The target is PLASTID MOVEMENT IMPAIRED 1 (PMI1) from Arabidopsis thaliana.

Target sequence: LVRIGMQKLSCLLSVEVVAAQNLPASMNGLRLGVCVRKKETKDGAVQTMPCRVSQGSADFEETLFIKCHVYYSPANGKGSPAKFEARPFLFYLFAVDAKELEFGRHVVDLSELIQESVEKMNYEGARVRQWDMNWGLSGKAKGGELALKLGFQI

Starting nanobody, numbered sequentially along the chain: EVQLVESGGGLVQPGGSLRLSCAASGFTISSGYWIGWVRRAPGKGEELVARISGSGDYTSYANSVKGRFTISADISKNTAYLQMNSLRVEDTAVYYCARDSPYEYSFDYWGQGTLVTVSS

In silico complex, binder last:
């Protein structure tokens, strides 16, 4: 289906994967990774290098960059703001050597981050381009959290 | 046969720059075969520095070098590059180019390494 009247915005999504923290002692020694993929397709996934859990933490300290596109309808001179088409990304922690384990999934829509940045500039004069995330984990990792920093460039 | 040949290492003062090159042969840099830079400082283990997919659409960096180092690739030359700016003494290490598969979780082929020394 053609996106009539929409323009294409090239974006660079940045995902700073800080750490998985407060993990149960039973997870010490596991090798963990964090995967980011486009929710709409099964290709285009990127993941951190494996990081071994020690003392309840896997300290990734790795930033992933993903080129992508977001379609939008431009703002007009009559007060209609730009509208951005959904661009969801799926995020999850996984165990490299035990992929049957699940620790929860999170979805972030890049279009919503872009829209928030535009709105804050328009109404508050503030440039917002980084979002700090602390996501609760589930399953074997219940009680732990995944710390990320999300951003984008155009 | 798969080969990776690094070049560009040397001695540089803090704040300086170097550009490392990694010429690959025996495979094509692609979405299934990434190139990574890994470093080993004296007495320390291996540290990932940066990785790039063949398309360039996916890159990653250790947070310790993000913003200072830039990985790139020239597919027509089957060569990856690491531009290192704002070098610090703690960047002193032997830098290895290595082939990576993002789904295999390991580097299977390594170059011989090139020494980078950052010293005043």
């Amino acid at each position: 289906l053609v996106r009539i009247g929409m323009q294409k915005l090239s974006c660079l999504l940045s995902v700073e994967v800080v750490a998985a923290q407060n993990l149960p002692a039973s997870m010490n020694g596991l090798r963990l990774g964090v995967c980011v993929r486009k929710k709409e397709t099964k290709d285009g996934a990127v993941q951190t290098m494996p990081c071994r859990v020690s003392q309840g933490s896997a300290d990734f300290e790795e930033t992933l960059f993903i080129k992508c596109h977001v379609y939008y309808s431009p703002a007009n001179g009559k007060g209609s703001p730009a509208k951005f088409e959904a661009r969801p990304f799926l995020f999850y922690l996984f165990a490299v050597d035990a992929k049957e384990l699940e620790f929860g999934r999170h979805v972030v829509d890049l279009s919503e981050l872009i829209q928030e940045s535009v709105e804050k500039m328009n109404y508050e004069g503030a440039r917002v381009r980084q979002w700090d995330m602390n996501w609760g984990l589930s399953g074997k990792a219940k009680g732990g959290e995944l710390a990320l920093k999300l951003g984008f460039q155009i | 046969e798969v080969q990776l040949v690094e070049s560009g290492g040397g001695l540089v003062q803090p704040g300086g720059s170097l550009r490392l090159s990694c010429a690959a042969s025996g495979f094509t840099i692609s979405s299934g075969y990434w190139i990574g830079w890994v470093r080993r400082a004296p007495g320390k283990g291996e540290e990932l520095v940066a990785r790039i997919s063949g398309s360039g659409d996916y890159t990653s960096y250790a947070n310790s070098v993000k913003g200072r180092f830039t990985i790139s690739a020239d597919i027509s030359k089957n060569t990856a590059y690491l531009q290192m700016n704002s070098l610090r003494v703690e960047d002193t290490a032997v830098y290895y180019c290595a082939r990576d598969s993002p789904y295999e979780y390991s580097f299977d082929y390594w170059g011989q390494g090139t020494l980078v020394t950052v010293s005043s």

Every structure and binding verdict here is a prediction from modelling, not a measurement.

## Round 1: A larger ring in CDR3

Q: The nanobody's Tyr105 lies against PMI1's Gln47, Pro50, Phe94, Val96 and Lys99, hydrogen bonding to the last. In CDR1, Ile29 and Gly32 make no lasting contact. If the parent sequence acquires p.Ile29Phe/p.Gly32Glu/p.Tyr105Trp, which way does binding move?

A: Probably downward, the prediction says, so the parent sequence stays. Trp105 keeps the other partners but loses target Lys99, and framework Leu48 loses target Glu62. Those losses may matter, though the CDR1 replacements, still out of contact, cannot be ruled out.

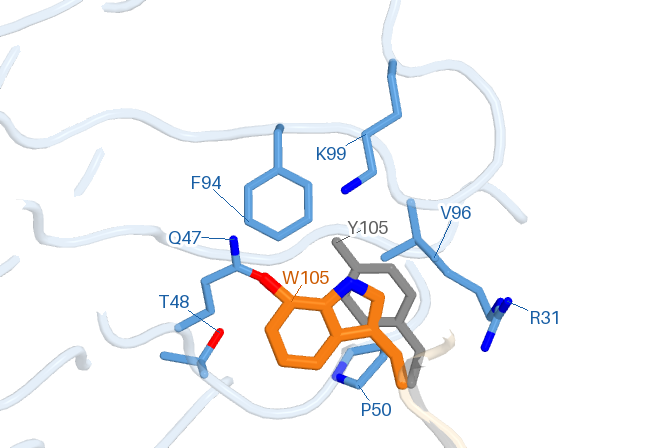
The p.Tyr105Trp replacement, old side chain gray and new orange, with target residues including Gln47, Phe94 and Lys99 in blue. Dashes in these pictures mark polar contacts in a single prediction; some don't hold up in repeat predictions, and the text doesn't count them.

## Round 2: Arg51 and Pro102

Q: Arg51 in CDR2 forms a salt bridge with target Glu62, rests on Met49 and hydrogen bonds to the backbone of Gln47. The backbone of CDR3's Pro102 also bonds to that glutamine. Is the p.Arg51Val/p.Pro102Leu version a better binder?

A: No, it is predicted to be far poorer, and it is dropped. No reliable binding arrangement emerges. Valine has neither arginine's reach nor its charge, a plausible cause, but losing proline's rigidity could also contribute.

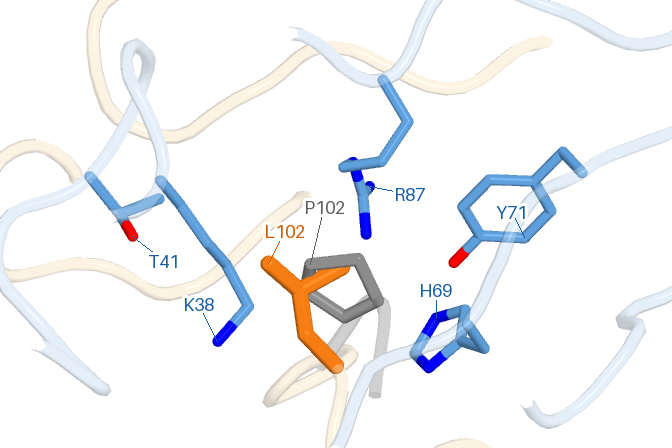
The p.Pro102Leu replacement, with the old binder overlaid on the new pose, near target Lys38, Thr41, His69, Tyr71 and Arg87.

## Round 3: CDR1 and Thr59

Q: Thr59 in CDR2 pairs backbone to backbone with Phe65 in a target strand, while the binder's Ile29 and Gly32 have no steady partners. Is p.Ile29Phe/p.Gly32Glu/p.Thr59Ile worth pursuing?

A: Yes, it is predicted to bind better and becomes the parent sequence. Ile59 keeps the backbone bond, the CDR1 pair stays unengaged, and binder Tyr58 loses a hydrogen bond to target Gly44. These contacts do not explain the gain.

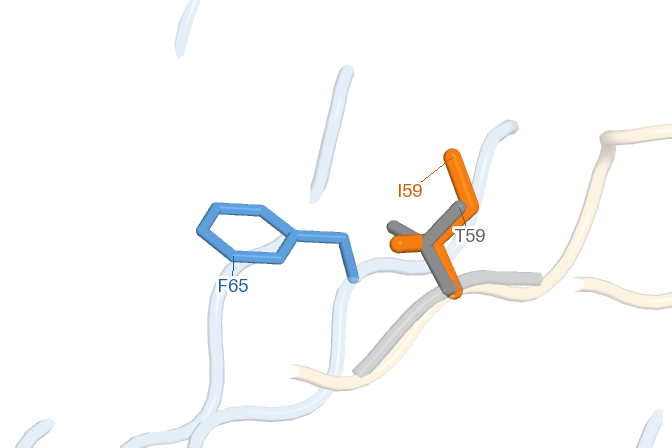
The p.Thr59Ile replacement beside target Phe65.

## Round 4: Two tyrosines and an aspartate

Q: Binder Asp57 touches target Lys67 and pairs with its backbone. Its neighbour Tyr58 covers target Gly44, Val46 and Ile66 and bonds to the Asp43 backbone, while binder Tyr105 occupies the patch around target Phe94. Does p.Asp57Gln/p.Tyr58Asn/p.Tyr105Gly improve recognition?

A: No, predicted recognition worsens, and the parent sequence stands. Gln57 keeps only the backbone bond, Asn58 holds only target Val46 and Ile66, and Gly105 merely grazes target Gln47, Met49 and Pro50. Removing two rings probably costs more than a new bond from binder Tyr103's backbone to target Lys99 repays.

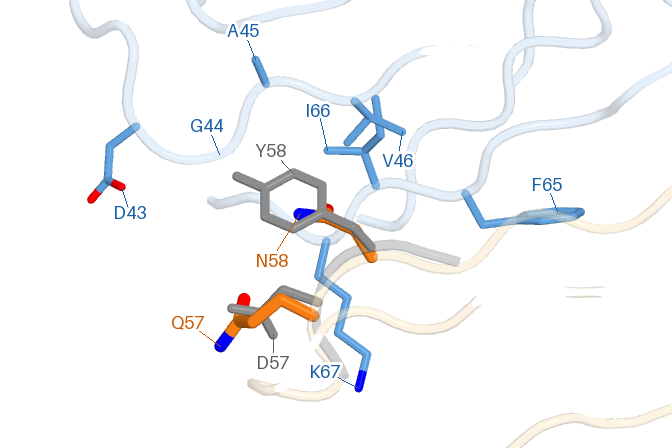
The p.Asp57Gln/p.Tyr58Asn replacements, with target residues including Asp43, Gly44, Val46, Ile66 and Lys67.

## Round 5: Four scattered positions

Q: Framework Lys66 forms a salt bridge with target Glu16, bonds to Thr63 and leans on Phe65. Binder Ile59 pairs with that phenylalanine's backbone, and binder Glu32 and Tyr103 lack steady contacts. What is the expected outcome of p.Glu32Arg/p.Ile59Thr/p.Lys66Ala/p.Tyr103Ser?

A: Slightly improved binding is predicted, making this the parent sequence. Thr59 retains the backbone bond, Ala66 only brushes target Thr63, and Arg32 and Ser103 find no partners. The contacts offer no reason for the gain, and no single replacement can claim it.

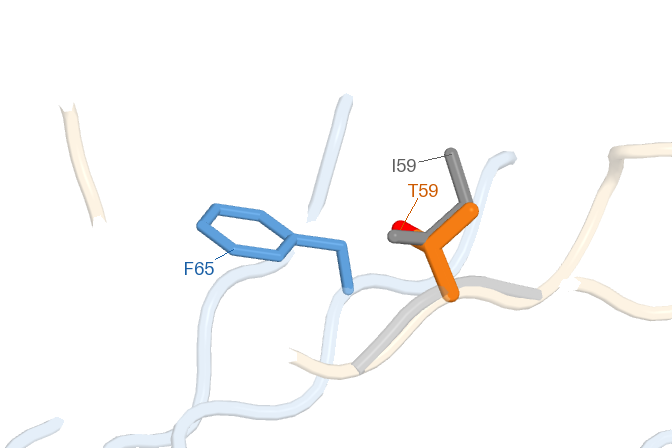
The p.Ile59Thr replacement next to target Phe65.

## Round 6: Pro102 and Tyr105

Q: In CDR3, Pro102's backbone bonds to target Gln47, and Tyr105 spans target Gln47, Pro50, Phe94, Val96 and Lys99. Where would p.Pro102Ser/p.Tyr105Lys move binding?

A: Downward in the prediction, so neither replacement is kept. Ser102 has no lasting contact, and Lys105 reaches only target Gln47. Binder Leu48 and Tyr58 also lose target Glu62 and Ala45, respectively. Lysine seems a poor fit for a largely hydrophobic patch bordered by another lysine, and serine may loosen the loop.

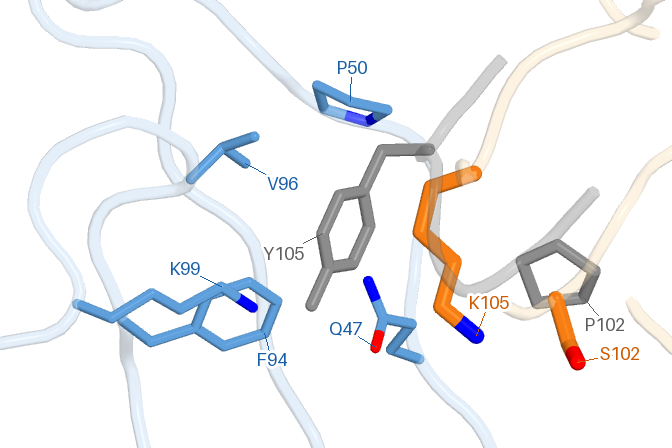
The p.Pro102Ser/p.Tyr105Lys replacements, with target Gln47, Pro50, Phe94, Val96 and Lys99.

## Round 7: Charges in the loops

Q: The binder's Ser31, Ser103 and Glu104 have no regular contact with PMI1. Does p.Ser31Lys/p.Ser103Glu/p.Glu104Leu make a better binder than the parent sequence?

A: No, the two are predicted to be on par, and the parent sequence remains. Lys31 gains a salt bridge to Asp43 in a target loop, while Glu103 and Leu104 stay free. Binder Tyr58 gains a bond to target Lys38, but binder Tyr105 no longer rests against target Lys99. The changes may cancel, or the bridge may be worth little in competition with water.

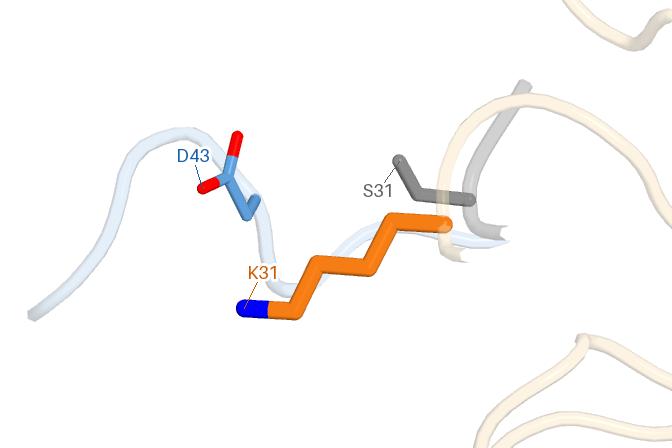
The p.Ser31Lys replacement and target Asp43.

## Round 8: Neighbours in CDR3

Q: Neither Ser103 nor Glu104 in the binder engages the target steadily. Is p.Ser103Thr/p.Glu104Leu worth taking further?

A: No, its computed binding is slightly worse, and it is set aside. The new residues make no steady contact either, leaving the dip unexplained.

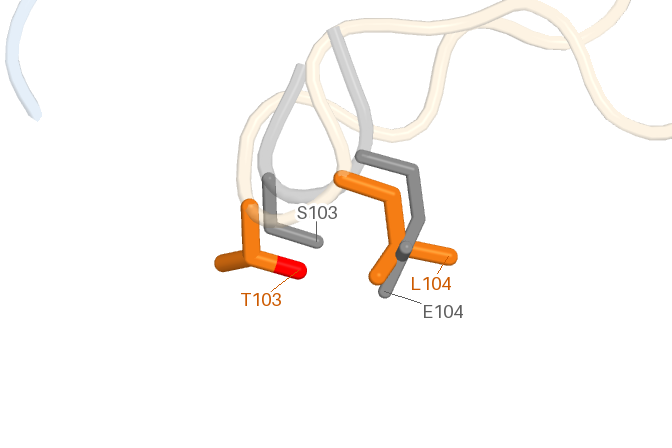
The p.Ser103Thr/p.Glu104Leu replacements, with no target residue near enough to draw.

## Round 9: Position 66 alone

Q: Framework Ala66 just skims target Thr63. Does p.Ala66Lys confer better recognition?

A: No, modelled recognition is about the same, so alanine stays. Lys66 recovers its salt bridge to target Glu16 and its contacts with Thr63 and Phe65. Meanwhile, binder Tyr58 loses target Ala45, and binder Pro102 loses its bond to target Gln47. Tested alone, this well-connected lysine appears dispensable.

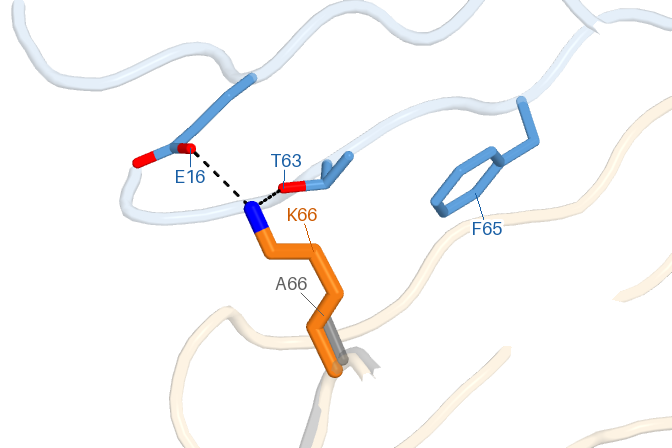
The p.Ala66Lys replacement, with target Glu16, Thr63 and Phe65.

## Round 10: CDR1 and Asp100

Q: The binder's Phe29, Ser31 and Asp100 all lack steady target partners. What should we expect from p.Phe29Ile/p.Ser31Arg/p.Asp100Tyr?

A: Improved binding is predicted, and this becomes the parent sequence. Tyr100 in CDR3 settles against target Met49, Arg31 grazes target Asp43, and Ile29 remains unengaged. Aromatic rings suit methionine's polarizable side chain, so the tyrosine is a plausible contributor, though all three replacements arrive together.

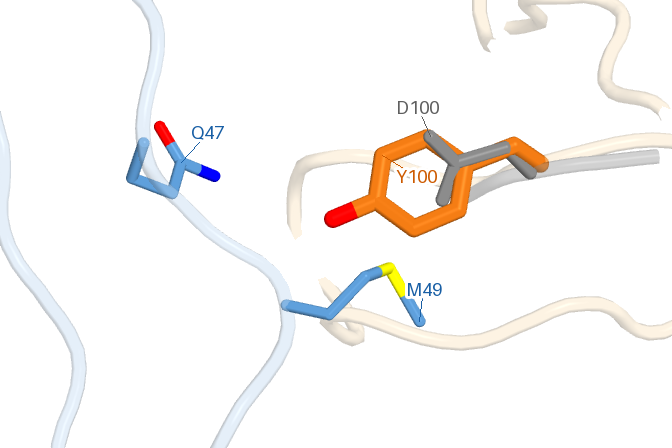
The p.Asp100Tyr replacement near target Gln47 and Met49.

## Round 11: Trp34 and Asp57

Q: CDR1's Trp34 rests on target Val46, and CDR2's Asp57 touches target Lys67 and bonds to its backbone. With p.Trp34Met/p.Asp57Tyr, which direction does binding take?

A: Downward, according to the model, so the parent sequence holds. Tyr57 preserves the aspartate's contacts, but Met34 loses touch with PMI1. Binder Tyr58 trades target Gly44, Ala45 and Ile66 for Leu64 and the Gln47 backbone, and binder Tyr100 gains a bond to that glutamine. The bulky tryptophan may help position Tyr58, though either replacement could cause the shift.

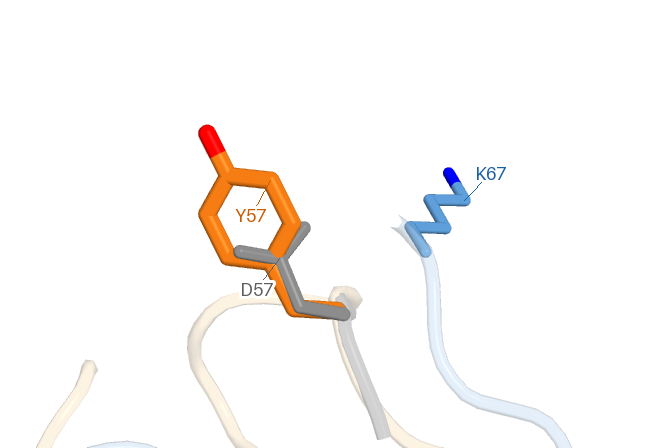
The p.Asp57Tyr replacement alongside target Lys67.

## Round 12: Three earlier residues

Q: Binder Arg31 lightly touches target Asp43, while binder Ile29 and Ser103 have no stable contacts. Is the p.Ile29Phe/p.Arg31Ser/p.Ser103Tyr version the better binder?

A: No, they are about level in the prediction, and nothing is carried forward. None of the incoming residues contacts PMI1 steadily. Undoing both CDR1 replacements from round 10 without evident cost points toward Tyr100 for that gain, although the change at position 103 clouds the comparison.

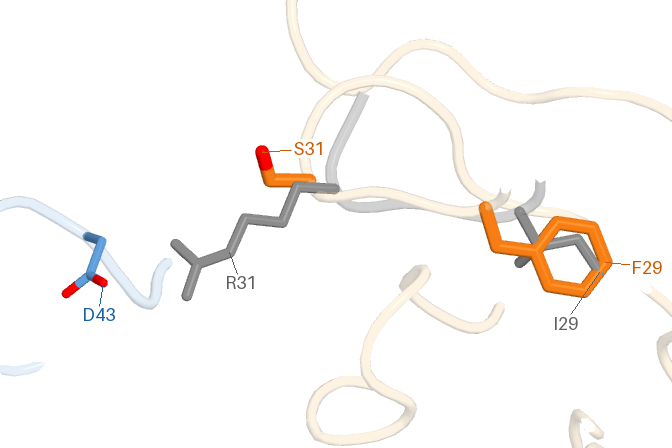
The p.Ile29Phe/p.Arg31Ser replacements, with target Asp43.

## Round 13: Small polar side chains

Q: Binder Arg31 and Ala66 only brush target Asp43 and Thr63, respectively, and binder Arg32 has no steady partner. Does p.Arg31Ser/p.Arg32Asn/p.Ala66Ser merit a follow-up?

A: Not for binding, which is predicted to be essentially unchanged, so the parent sequence stays. Ser31 and Asn32 are unengaged, and Ser66 skims target Thr63 and Phe65. The two positive charges in CDR1 seem unnecessary.

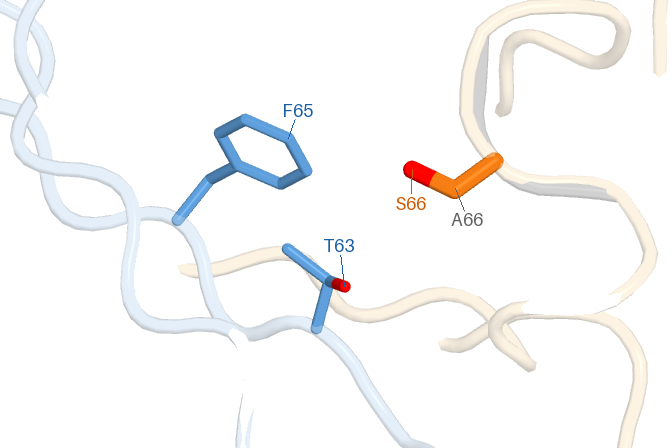
The p.Ala66Ser replacement beside target Thr63 and Phe65.

## Round 14: Position 107 alone

Q: Phe107 in CDR3 sits against target Met49. Does p.Phe107Met improve recognition of PMI1?

A: No, computed recognition hardly moves, and phenylalanine is retained. Met107 makes no lasting contact, while binder Arg31 settles against target Asp43 and binder Tyr58 bonds to that residue's backbone. These gains may compensate, or target Met49 may already be covered well enough.

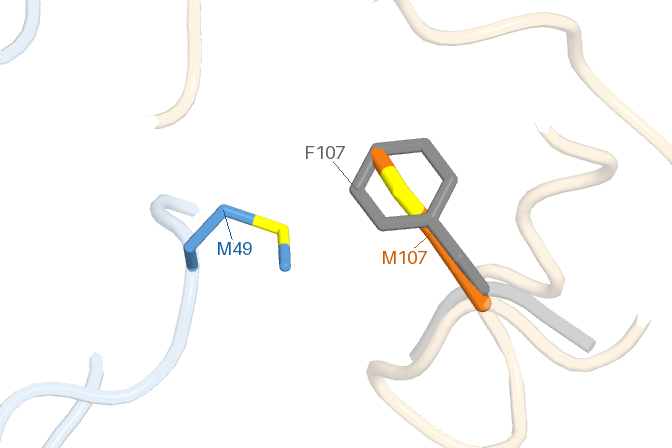
The p.Phe107Met replacement near target Met49.

## What PMI1 wants from a binder

The best design comes from round 10. It differs from the start by p.Ser31Arg/p.Gly32Arg/p.Lys66Ala/p.Asp100Tyr/p.Tyr103Ser and is predicted to bind far better, with a confidently modelled interface.

Final sequence: EVQLVESGGGLVQPGGSLRLSCAASGFTISRRYWIGWVRRAPGKGEELVARISGSGDYTSYANSVAGRFTISADISKNTAYLQMNSLRVEDTAVYYCARYSPSEYSFDYWGQGTLVTVSS

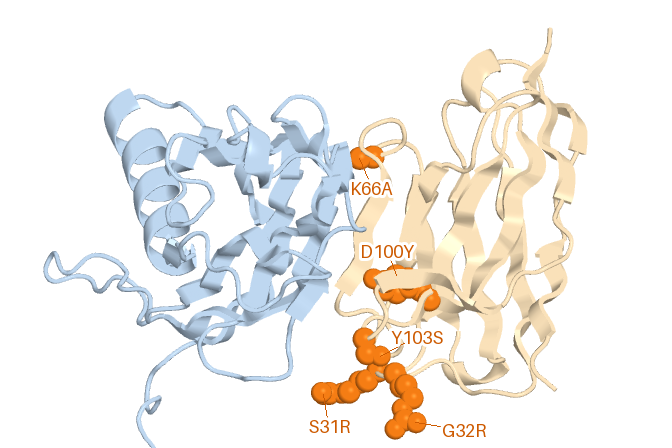
The whole final complex, with PMI1 pale blue, the nanobody pale orange and side chains that differ from the start as orange spheres.

The predictions favor a binder that pairs with the target strand from Glu61 to Lys67, using the backbones of its own Asp57, Thr59, Tyr61 and Asn63. That pairing survives the side chains tried at positions 57 and 59. Binder Arg51 supplies a long, positive side chain for target Glu62, which binder Leu48 and Ser60 also contact.

They also favor aromatic rings on the nearby hydrophobic surfaces: Trp34 on target Val46, Tyr58 across target Val46 and Ile66, Tyr100 on target Met49, and Tyr105 over target Pro50, Phe94 and Val96. Binder Pro102 adds a backbone bond to target Gln47. Most of these preferences are inferred from grouped replacements.

Binder positions 29, 31, 32, 66, 103 and 107 look more forgiving, and extra salt bridges to target Glu16 or Asp43 bring no evident predicted benefit. The modelled results argue against shrinking the rings at 34, 58 and 105, putting lysine or probably tryptophan at 105, and above all giving up Arg51 and Pro102 together.